User: I want to understand what a small protein needs in order to hold a mixed surface. The target is ribosome maturation factor RimM from an Acidobacteriota bacterium, and the site combines exposed tryptophan, leucine and proline side chains with polar strands and loops. The binder is a 67-residue minibinder.
Target sequence: MSLNWKKEKQPQKSNLRCVGTISKPHGIHGAFFLHLESDLPQWLQNRESFYVEVDGHVVCSPVLSFKWKQNRPIITLELFRSRTDIESHTGTALYVLEEEARAACDEDFFFNSDLVGLEVLCRNPELTSPEKVGVIVAVHENPAHNQLEIRKDSGSVFWLPFVKGLILDIDLEKRQLTAVIPEGLDELS
Starting binder sequence: SETREERILKRVAEILEELLKERGVEPEFKNAEEFLDYLLENYGEDPDPKMQYAIGNYAFVLEKLEQ

A model of the two together, with the target as the first chain:
Amino acid sequence: MSLNWKKEKQPQKSNLRCVGTISKPHGIHGAFFLHLESDLPQWLQNRESFYVEVDGHVVCSPVLSFKWKQNRPIITLELFRSRTDIESHTGTALYVLEEEARAACDEDFFFNSDLVGLEVLCRNPELTSPEKVGVIVAVHENPAHNQLEIRKDSGSVFWLPFVKGLILDIDLEKRQLTAVIPEGLDELS
Amino acid sequence: SETREERILKRVAEILEELLKERGVEPEFKNAEEFLDYLLENYGEDPDPKMQYAIGNYAFVLEKLEQ
């Protein structure tokens, strides 16, 4: 394997946080699905590199590609260039620096339980400002994606998929979540 | 009697069929799982919020019913 990691200080593993693991290959050129360990997947798409433990050593690999398929990251790292590479490294963890993860995590995105009680605001393209539609009363976890249960002032509830195309912003200090909620779809009960 | 999840699945399927019809598509499938696979393959990255909302609820409710 040819590693082209320039003059990087190699961090100790105690200074790293796992953000996900290699789950399975995608295609034949080294792309893979990442099983996420973080509730901030959008932050991950902007990264230029990840740390990977290979043969007992921590190695920093540039990211060649980062894509989404229904909230699942598909990543190509410079370190792994074939399907065989991925098949031999399933379960391998990807890391970031703990200080970077803590900075991202300390902005209140990381716990599903912290979403309960947030005011939900609906943003429509035709409105200049978001309008309140309800409050999150439960988060339903399942393998495909989380589902938010929102109670309207009327007492009725509806479900909002916690997916990239619908959730625009989460502000835990203001106790607000802004989403796209198409008219009429909040009455599916 | 019909459960809440079964009612929601039917309504979301009708919404999805209407959205596809507006796009000139009227596919037929043997079961809900084949329909979901088709939706994810062809519209999983669709920019229309209605499509994303409906697919998300369909997938969620279908999975709950299979538990």
What is the chemical problem here?

Advisor: The binder has to cover greasy side chains without leaving the polar groups beside them unpaired. On the target, Trp159, Leu160, Pro161, Leu166, Pro182 and Leu185 form the nonpolar part, while His140, Asn142, Gln147 and Glu149 offer polar or charged partners. The binder meets them with helix 1 and helix 3. Every structure and every outcome discussed here is a model's prediction, not a laboratory result. I call the design each variant is compared with the reference; a variant replaces it only when I say so.

User: Start with binder Tyr53, in the middle of helix 3. It hydrogen-bonds to the backbone of target Trp159 and Leu185 and lies against Leu160, Pro161, Leu166 and Pro182. What does Y53F do?

Advisor: Y53F is computed to be favorable, and it becomes the reference. Phe53 gives up both hydrogen bonds but keeps the nonpolar neighbors and adds target Phe158 and Ile181. A likely reason is that a ring without a hydroxyl suits such a greasy pocket. Nearby, binder Asn57 now hydrogen-bonds to the backbone of Trp159 instead of to Gln147.

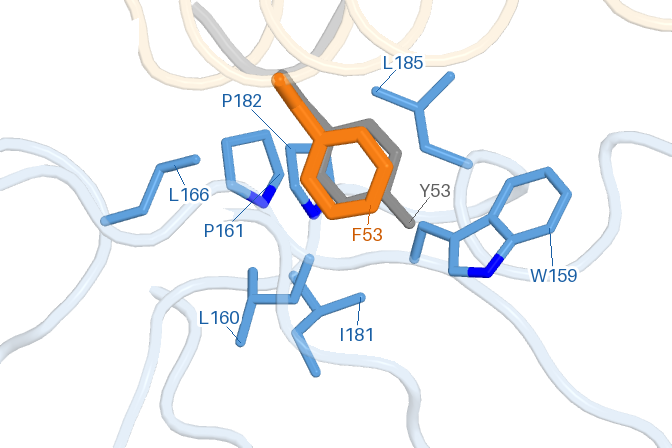
Y53F beside target Trp159, Leu160, Pro161, Leu166, Ile181, Pro182 and Leu185, with the old side chain in gray, the new one in orange and the target in blue. The close-ups each come from a single predicted structure, whose polar contacts are dashed; the text counts only contacts that most of the models share.

User: Asn57 sits one helical turn further on, bonded to the Trp159 backbone and resting on target Leu188. What about N57T?

Advisor: N57T is computed to be neutral, so Asn57 stays. Thr57 loses the hydrogen bond and keeps only light contact with Gln147, Trp159, Pro161 and Leu188. Binder Val12 also leaves Leu188, and Phe53 leaves Phe158. These losses would suggest harm, so the contacts don't explain why the outcome holds level.

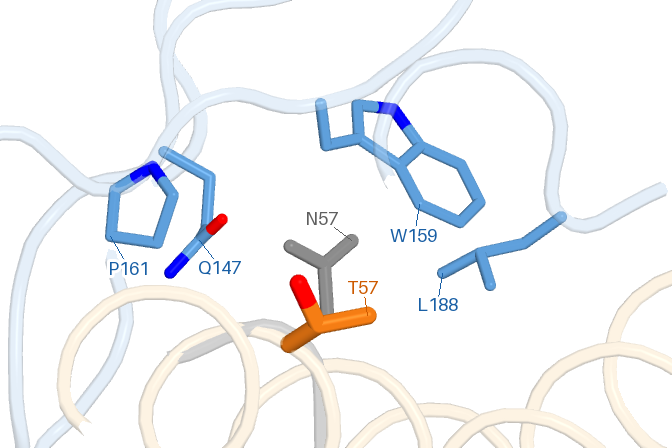
N57T beside target Gln147, Trp159, Pro161 and Leu188.

User: Now take three substitutions together: I15R, F53Y and N57D. Ile15 is on helix 1, lightly touching target Leu185 and Leu188.

Advisor: The combination is computed to be strongly unfavorable, and the reference is unchanged. The model no longer places the binder reliably, so there are no new contacts to compare. One plausible factor is charge: Arg15 and Asp57 would both put it near nonpolar Leu188. The three changes can't be separated, so none of them can be singled out.

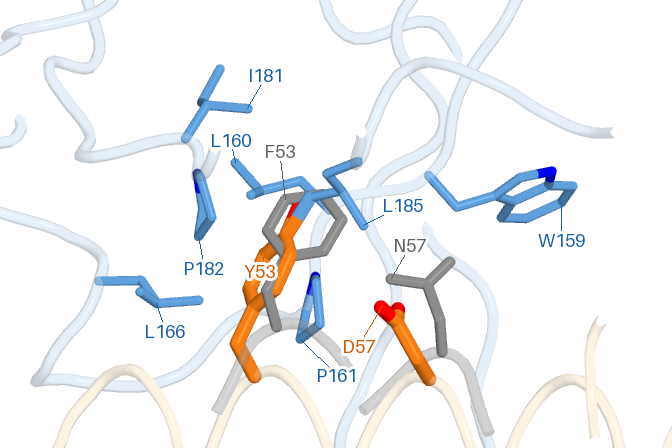
F53Y and N57D beside target Trp159, Leu160, Pro161, Leu166, Ile181, Pro182 and Leu185.

User: Next, Q52L with F60N, both on helix 3. Gln52 rests on target Leu166; Phe60 touches His140, Gln147 and Trp159.

Advisor: Together, Q52L and F60N are computed to be favorable, and both are carried into the reference. Leu52 keeps Leu166 and adds Gly165, while Asn60 keeps Gln147 and Trp159 but loses His140. The pair may match polarity better, with a nonpolar side chain facing leucine and a polar one near glutamine. The shares of the two are unknown. The backbone of binder Ala59 also gains a hydrogen bond to Asn142.

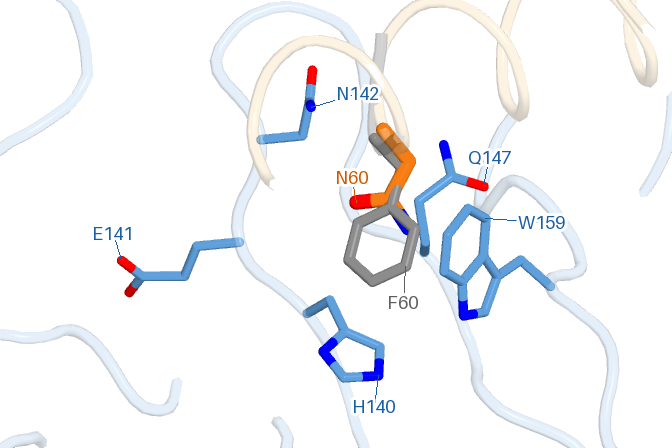
F60N beside target His140, Glu141, Asn142, Gln147 and Trp159.

User: What if R4Y, I15L and A59G are combined? Arg4, on helix 1, touches target Ser189, and Ala59 has that new backbone bond.

Advisor: This variant is computed to be strongly unfavorable, so Arg4, Ile15 and Ala59 remain. Tyr4 still touches Ser189, and Leu15 sits more firmly on Leu185, but Gly59 loses the backbone hydrogen bond to Asn142. Elsewhere, binder Ile8 leaves Trp159, and Phe53 leaves Phe158 and Ile181. The lost contacts fit the outcome, though they don't show which substitution is responsible.

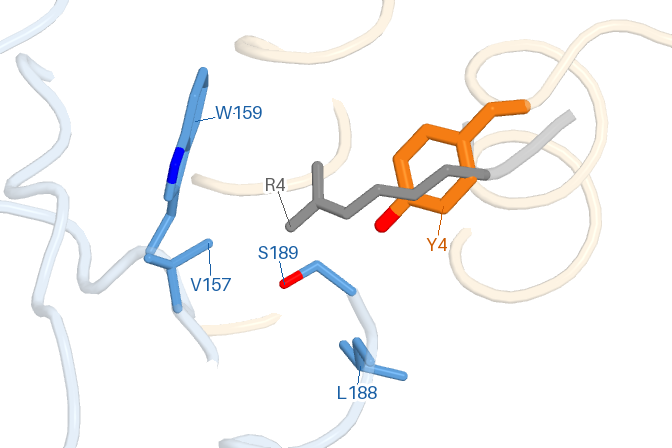
R4Y beside target Val157, Trp159, Leu188 and Ser189.

User: And R4T with A59P, at two of the same positions?

Advisor: R4T with A59P is computed to be strongly unfavorable as well, and the reference stands. Again the binder has no dependable placement, so the fate of the Ser189 and Asn142 contacts can't be read. Proline is usually a poor fit inside a helix, which may contribute, but the change at Arg4 was made at the same time.

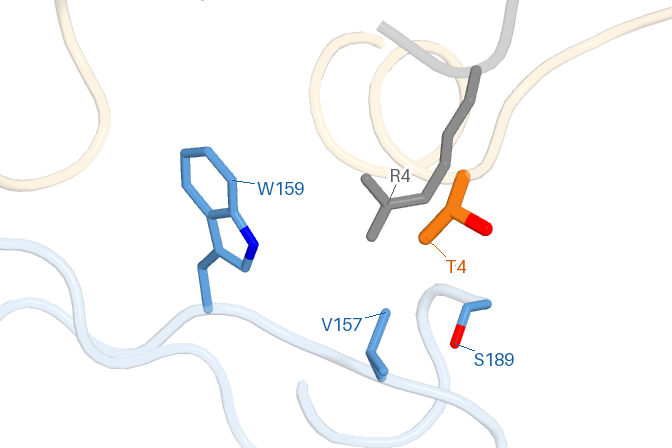
R4T beside target Val157, Trp159 and Ser189.

User: Consider R11K, K50R and F53Y. Arg11, on helix 1, hydrogen-bonds to the backbone of target Glu187 and lies on Leu188; Lys50, on helix 3, touches Pro182 and Leu185.

Advisor: The three together are computed to be unfavorable, and none is kept. Lys11 loses the hydrogen bond and most of its contact with Leu188, and Arg50 loses Leu185. Tyr53 regains its hydrogen bonds to the backbone of Trp159 and Leu185 but gives up Phe158 and Ile181. That agrees with Y53F, where the less polar ring was preferred, although this variant doesn't isolate the effect.

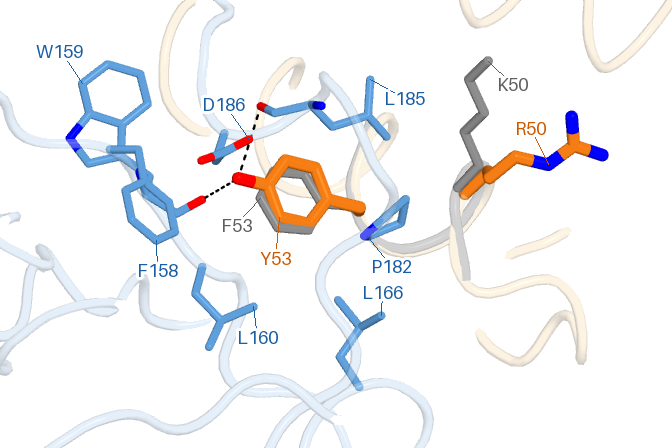
K50R and F53Y beside target Phe158, Trp159, Leu160, Leu166, Pro182, Leu185 and Asp186.

User: Does Leu52 need its size? Try L52A alone.

Advisor: L52A is computed to be strongly unfavorable, so Leu52 stays. Ala52 still reaches Leu166 but no longer Gly165. The probable reason is size, since alanine covers less nonpolar surface. Binder Asn60 gains a hydrogen bond to Asn142, while the one from the Ala59 backbone disappears.

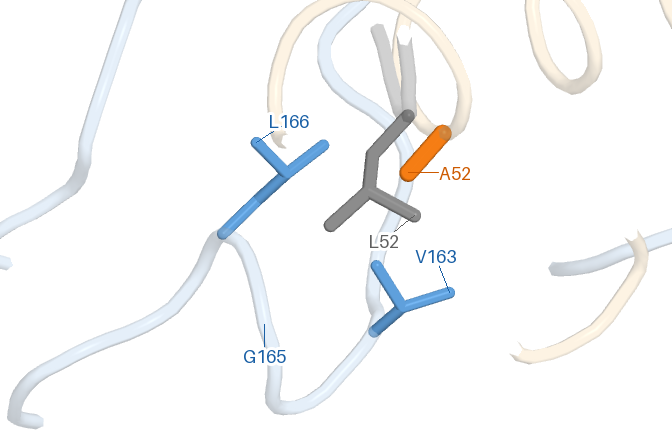
L52A beside target Val163, Gly165 and Leu166.

User: Val61, also on helix 3, sits against target Trp159. What happens with V61A?

Advisor: V61A is computed to be favorable, and Ala61 joins the reference. It still touches Trp159, and two helix 1 residues gain contacts: Arg4 with Trp159 and Ile8 with Leu188. The smaller side chain may leave them more room around the tryptophan.

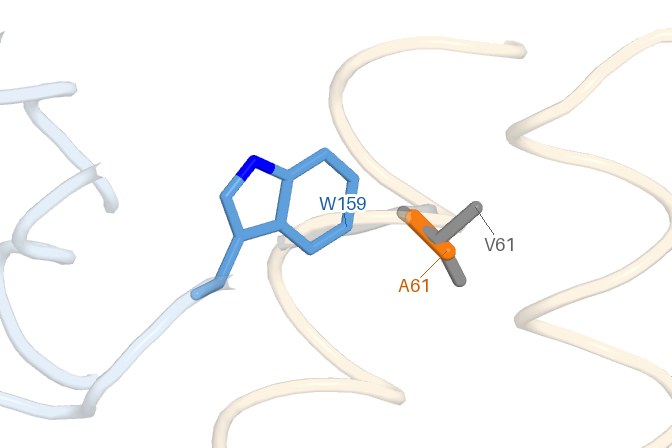
V61A beside target Trp159.

User: Then V12A, P27K and A59S together. Val12 is on helix 1 against target Leu188, Pro27 is in a loop away from the target, and Ala59 has its backbone bond to Asn142.

Advisor: This set is computed to be favorable, and all three substitutions are carried forward. Ala12 keeps only slight contact with Leu188, and Lys27 touches nothing on the target. Ser59 retains the backbone hydrogen bond to Asn142 and adds one from its side chain. A small polar group seems well matched to asparagine, but the gain belongs to the set. Binder Arg11 also picks up a hydrogen bond to the backbone of Ser189.

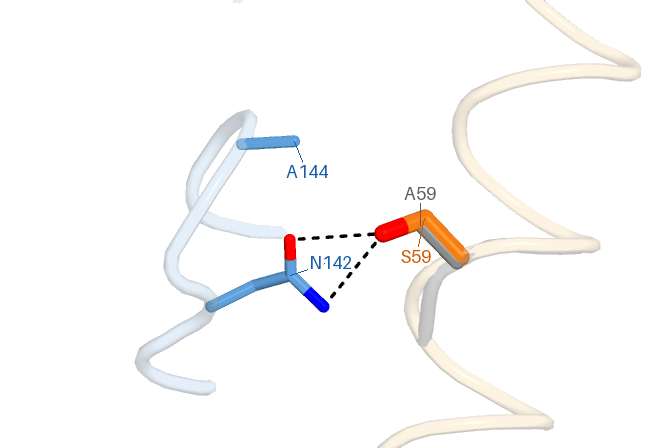
A59S beside target Asn142 and Ala144.

User: What about T3S, near the start of the binder, where Thr3 doesn't contact the target?

Advisor: T3S is computed to be neutral, and Thr3 is retained. Ser3 has no target contact either, which probably explains the small effect. The one shift is that binder Phe53 now touches Trp159.

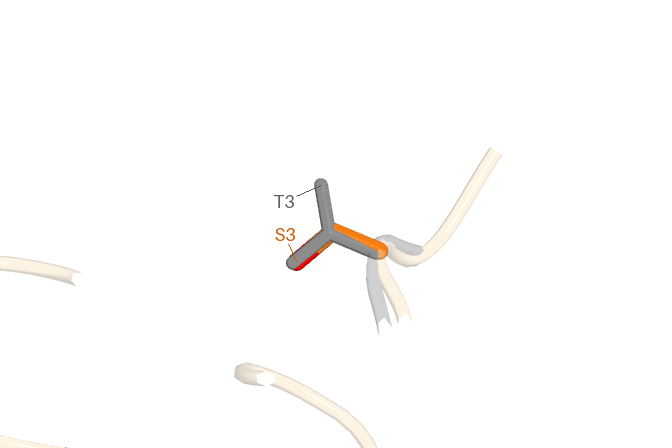
T3S, with no target residue close enough to be drawn.

User: Gly44 lies in the loop before helix 3, grazing target His145. Try G44I.

Advisor: G44I is computed to be neutral, so glycine remains. Ile44 reaches Ala144 and His145, and its backbone hydrogen-bonds to His145. However, the backbone of binder Gly56 loses its hydrogen bond to Gln147. The gains and the loss may simply offset each other.

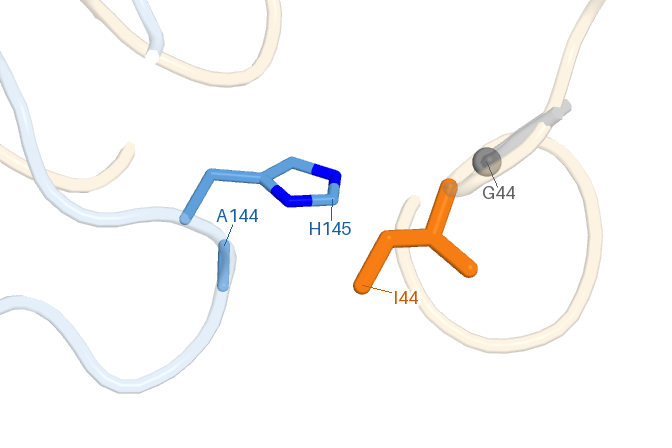
G44I beside target Ala144 and His145.

User: Does adding Y38F and P47D to G44I matter? Tyr38 is on helix 2 and Pro47 is in the loop, neither touching the target.

Advisor: Y38F, G44I and P47D together are computed to be neutral, and the reference is unchanged. Ile44 makes the same new contacts, while Phe38 and Asp47 make none. Phe53 gains Trp159, but Arg4 loses it, and the backbone bonds from Gly56 to Gln147 and from Ser59 to Asn142 are gone. Mixed gains and losses are consistent with little net change.

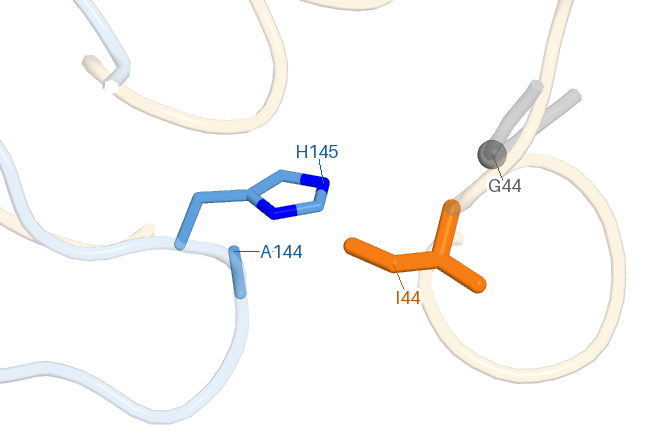
G44I, from the variant with Y38F and P47D, beside target Ala144 and His145.

User: Return to Asn57, now bonded to the Trp159 backbone and touching Trp159 and Leu188. Does N57Q, which keeps the amide but lengthens the side chain, work?

Advisor: N57Q is computed to be strongly unfavorable, so Asn57 stays. Curiously, Gln57 keeps all of those contacts. The changes are on helix 1: Arg11 loses its hydrogen bonds to the backbone of Leu188 and Ser189, and Arg4 swaps Trp159 for hydrogen bonds to Ser189 and the Val157 backbone. The extra length may disturb the fit between binder and target, but the contacts only partly account for so large an effect.

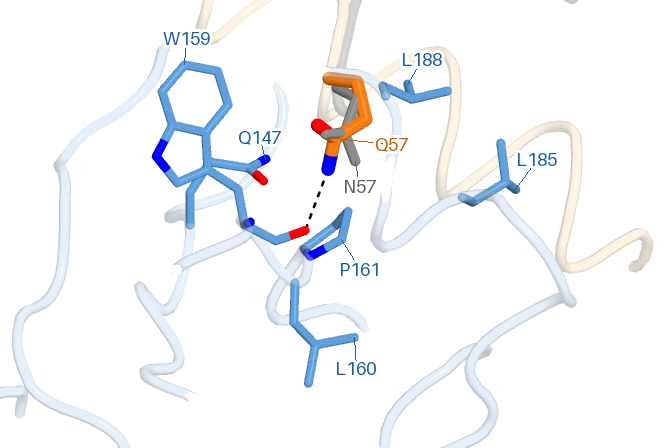
N57Q beside target Gln147, Trp159, Leu160, Pro161, Leu185 and Leu188.

User: And P47D by itself?

Advisor: P47D is computed to be neutral, and Pro47 is kept. Neither side chain contacts the target, so a small effect is unsurprising. Phe53 again gains Trp159.

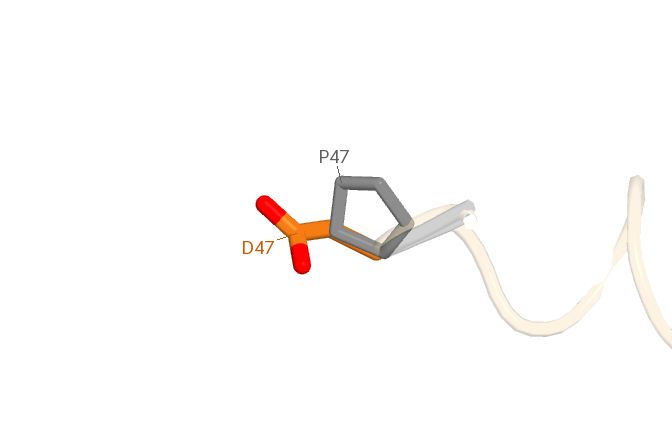
P47D, with no target residue close enough to be drawn.

User: Now A13G, A32P and E63Y. Ala13 on helix 1 and Ala32 on helix 2 are away from the target; Glu63, late in helix 3, touches target Pro143.

Advisor: The three are computed to be favorable together, and all enter the reference. Tyr63 keeps Pro143 and adds Asn142, while Gly13 and Pro32 have no target contact. Binder Asn60 also gains a hydrogen bond to Asn142. An aromatic ring is plausibly a better neighbor for proline than a charged glutamate, but the other two changes could contribute through the binder's own fold.

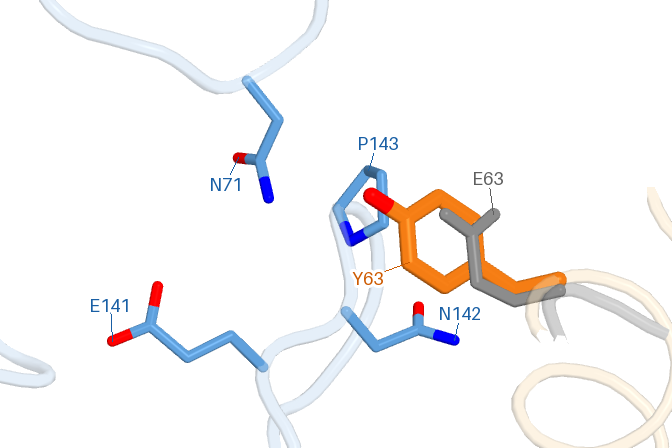
E63Y beside target Asn71, Glu141, Asn142 and Pro143.

User: What of I15L, P49F and L52Y? Pro49 opens helix 3 against target Val180, and Leu52 now touches Val163, Gly165 and Leu166.

Advisor: That combination is computed to be strongly unfavorable, so Ile15, Pro49 and Leu52 remain. The binder's position is no longer predicted reliably, leaving no new contacts to interpret. Two bulky rings at 49 and 52 may be too large for this part of the site, but the variant can't say which change matters.

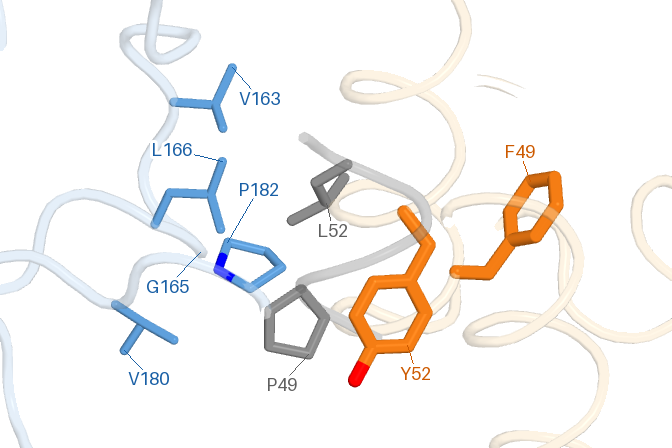
P49F and L52Y beside target Val163, Gly165, Leu166, Val180 and Pro182.

User: Which design stands at the end, and how does it compare with the start?

Advisor: It is the reference after A13G, A32P and E63Y, and it is computed to be far more favorable than the starting design. It also carries V12A, P27K, Q52L, Y53F, A59S, F60N and V61A. Whether it really binds is unknown.
Final binder sequence: SETREERILKRAGEILEELLKERGVEKEFKNPEEFLDYLLENYGEDPDPKMLFAIGNYSNALYKLEQ

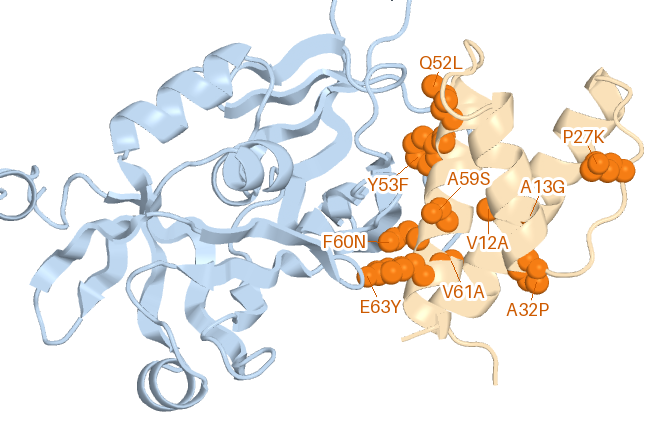
The whole final complex, with the target in pale blue, the binder in pale orange and the side chains that differ from the start shown as orange spheres.

User: So what does this target want from a binder?

Advisor: The predictions favor a nonpolar center on helix 3. Position 53 wants phenylalanine, which fills the pocket from Phe158 to Leu185. Position 52 wants leucine: alanine is predicted to be too small, and tyrosine appeared only in a failing combination. At 61, alanine is preferred to valine against Trp159.

Around that center, polarity should match the target. Asparagine at 57 bonds to the Trp159 backbone; threonine is tolerated, but the longer glutamine is not. Serine at 59 and asparagine at 60 both hydrogen-bond to Asn142, and tyrosine at 63 rests on Asn142 and Pro143, though these three arrived alongside other changes. On helix 1, Arg4 pairs with the opposite charge of Glu149, and Arg11 bonds to the Leu188 backbone. Replacing either arginine appeared only in losing combinations, so keeping both is the cautious choice.

The predictions advise against shrinking Leu52 or lengthening Asn57. They also give reason for caution about charge at 15, glycine or proline at 59, and large rings at 49 and 52, where the evidence comes from combinations. Positions 3, 44 and 47 look permissive for the substitutions tried, so they offer little predicted gain.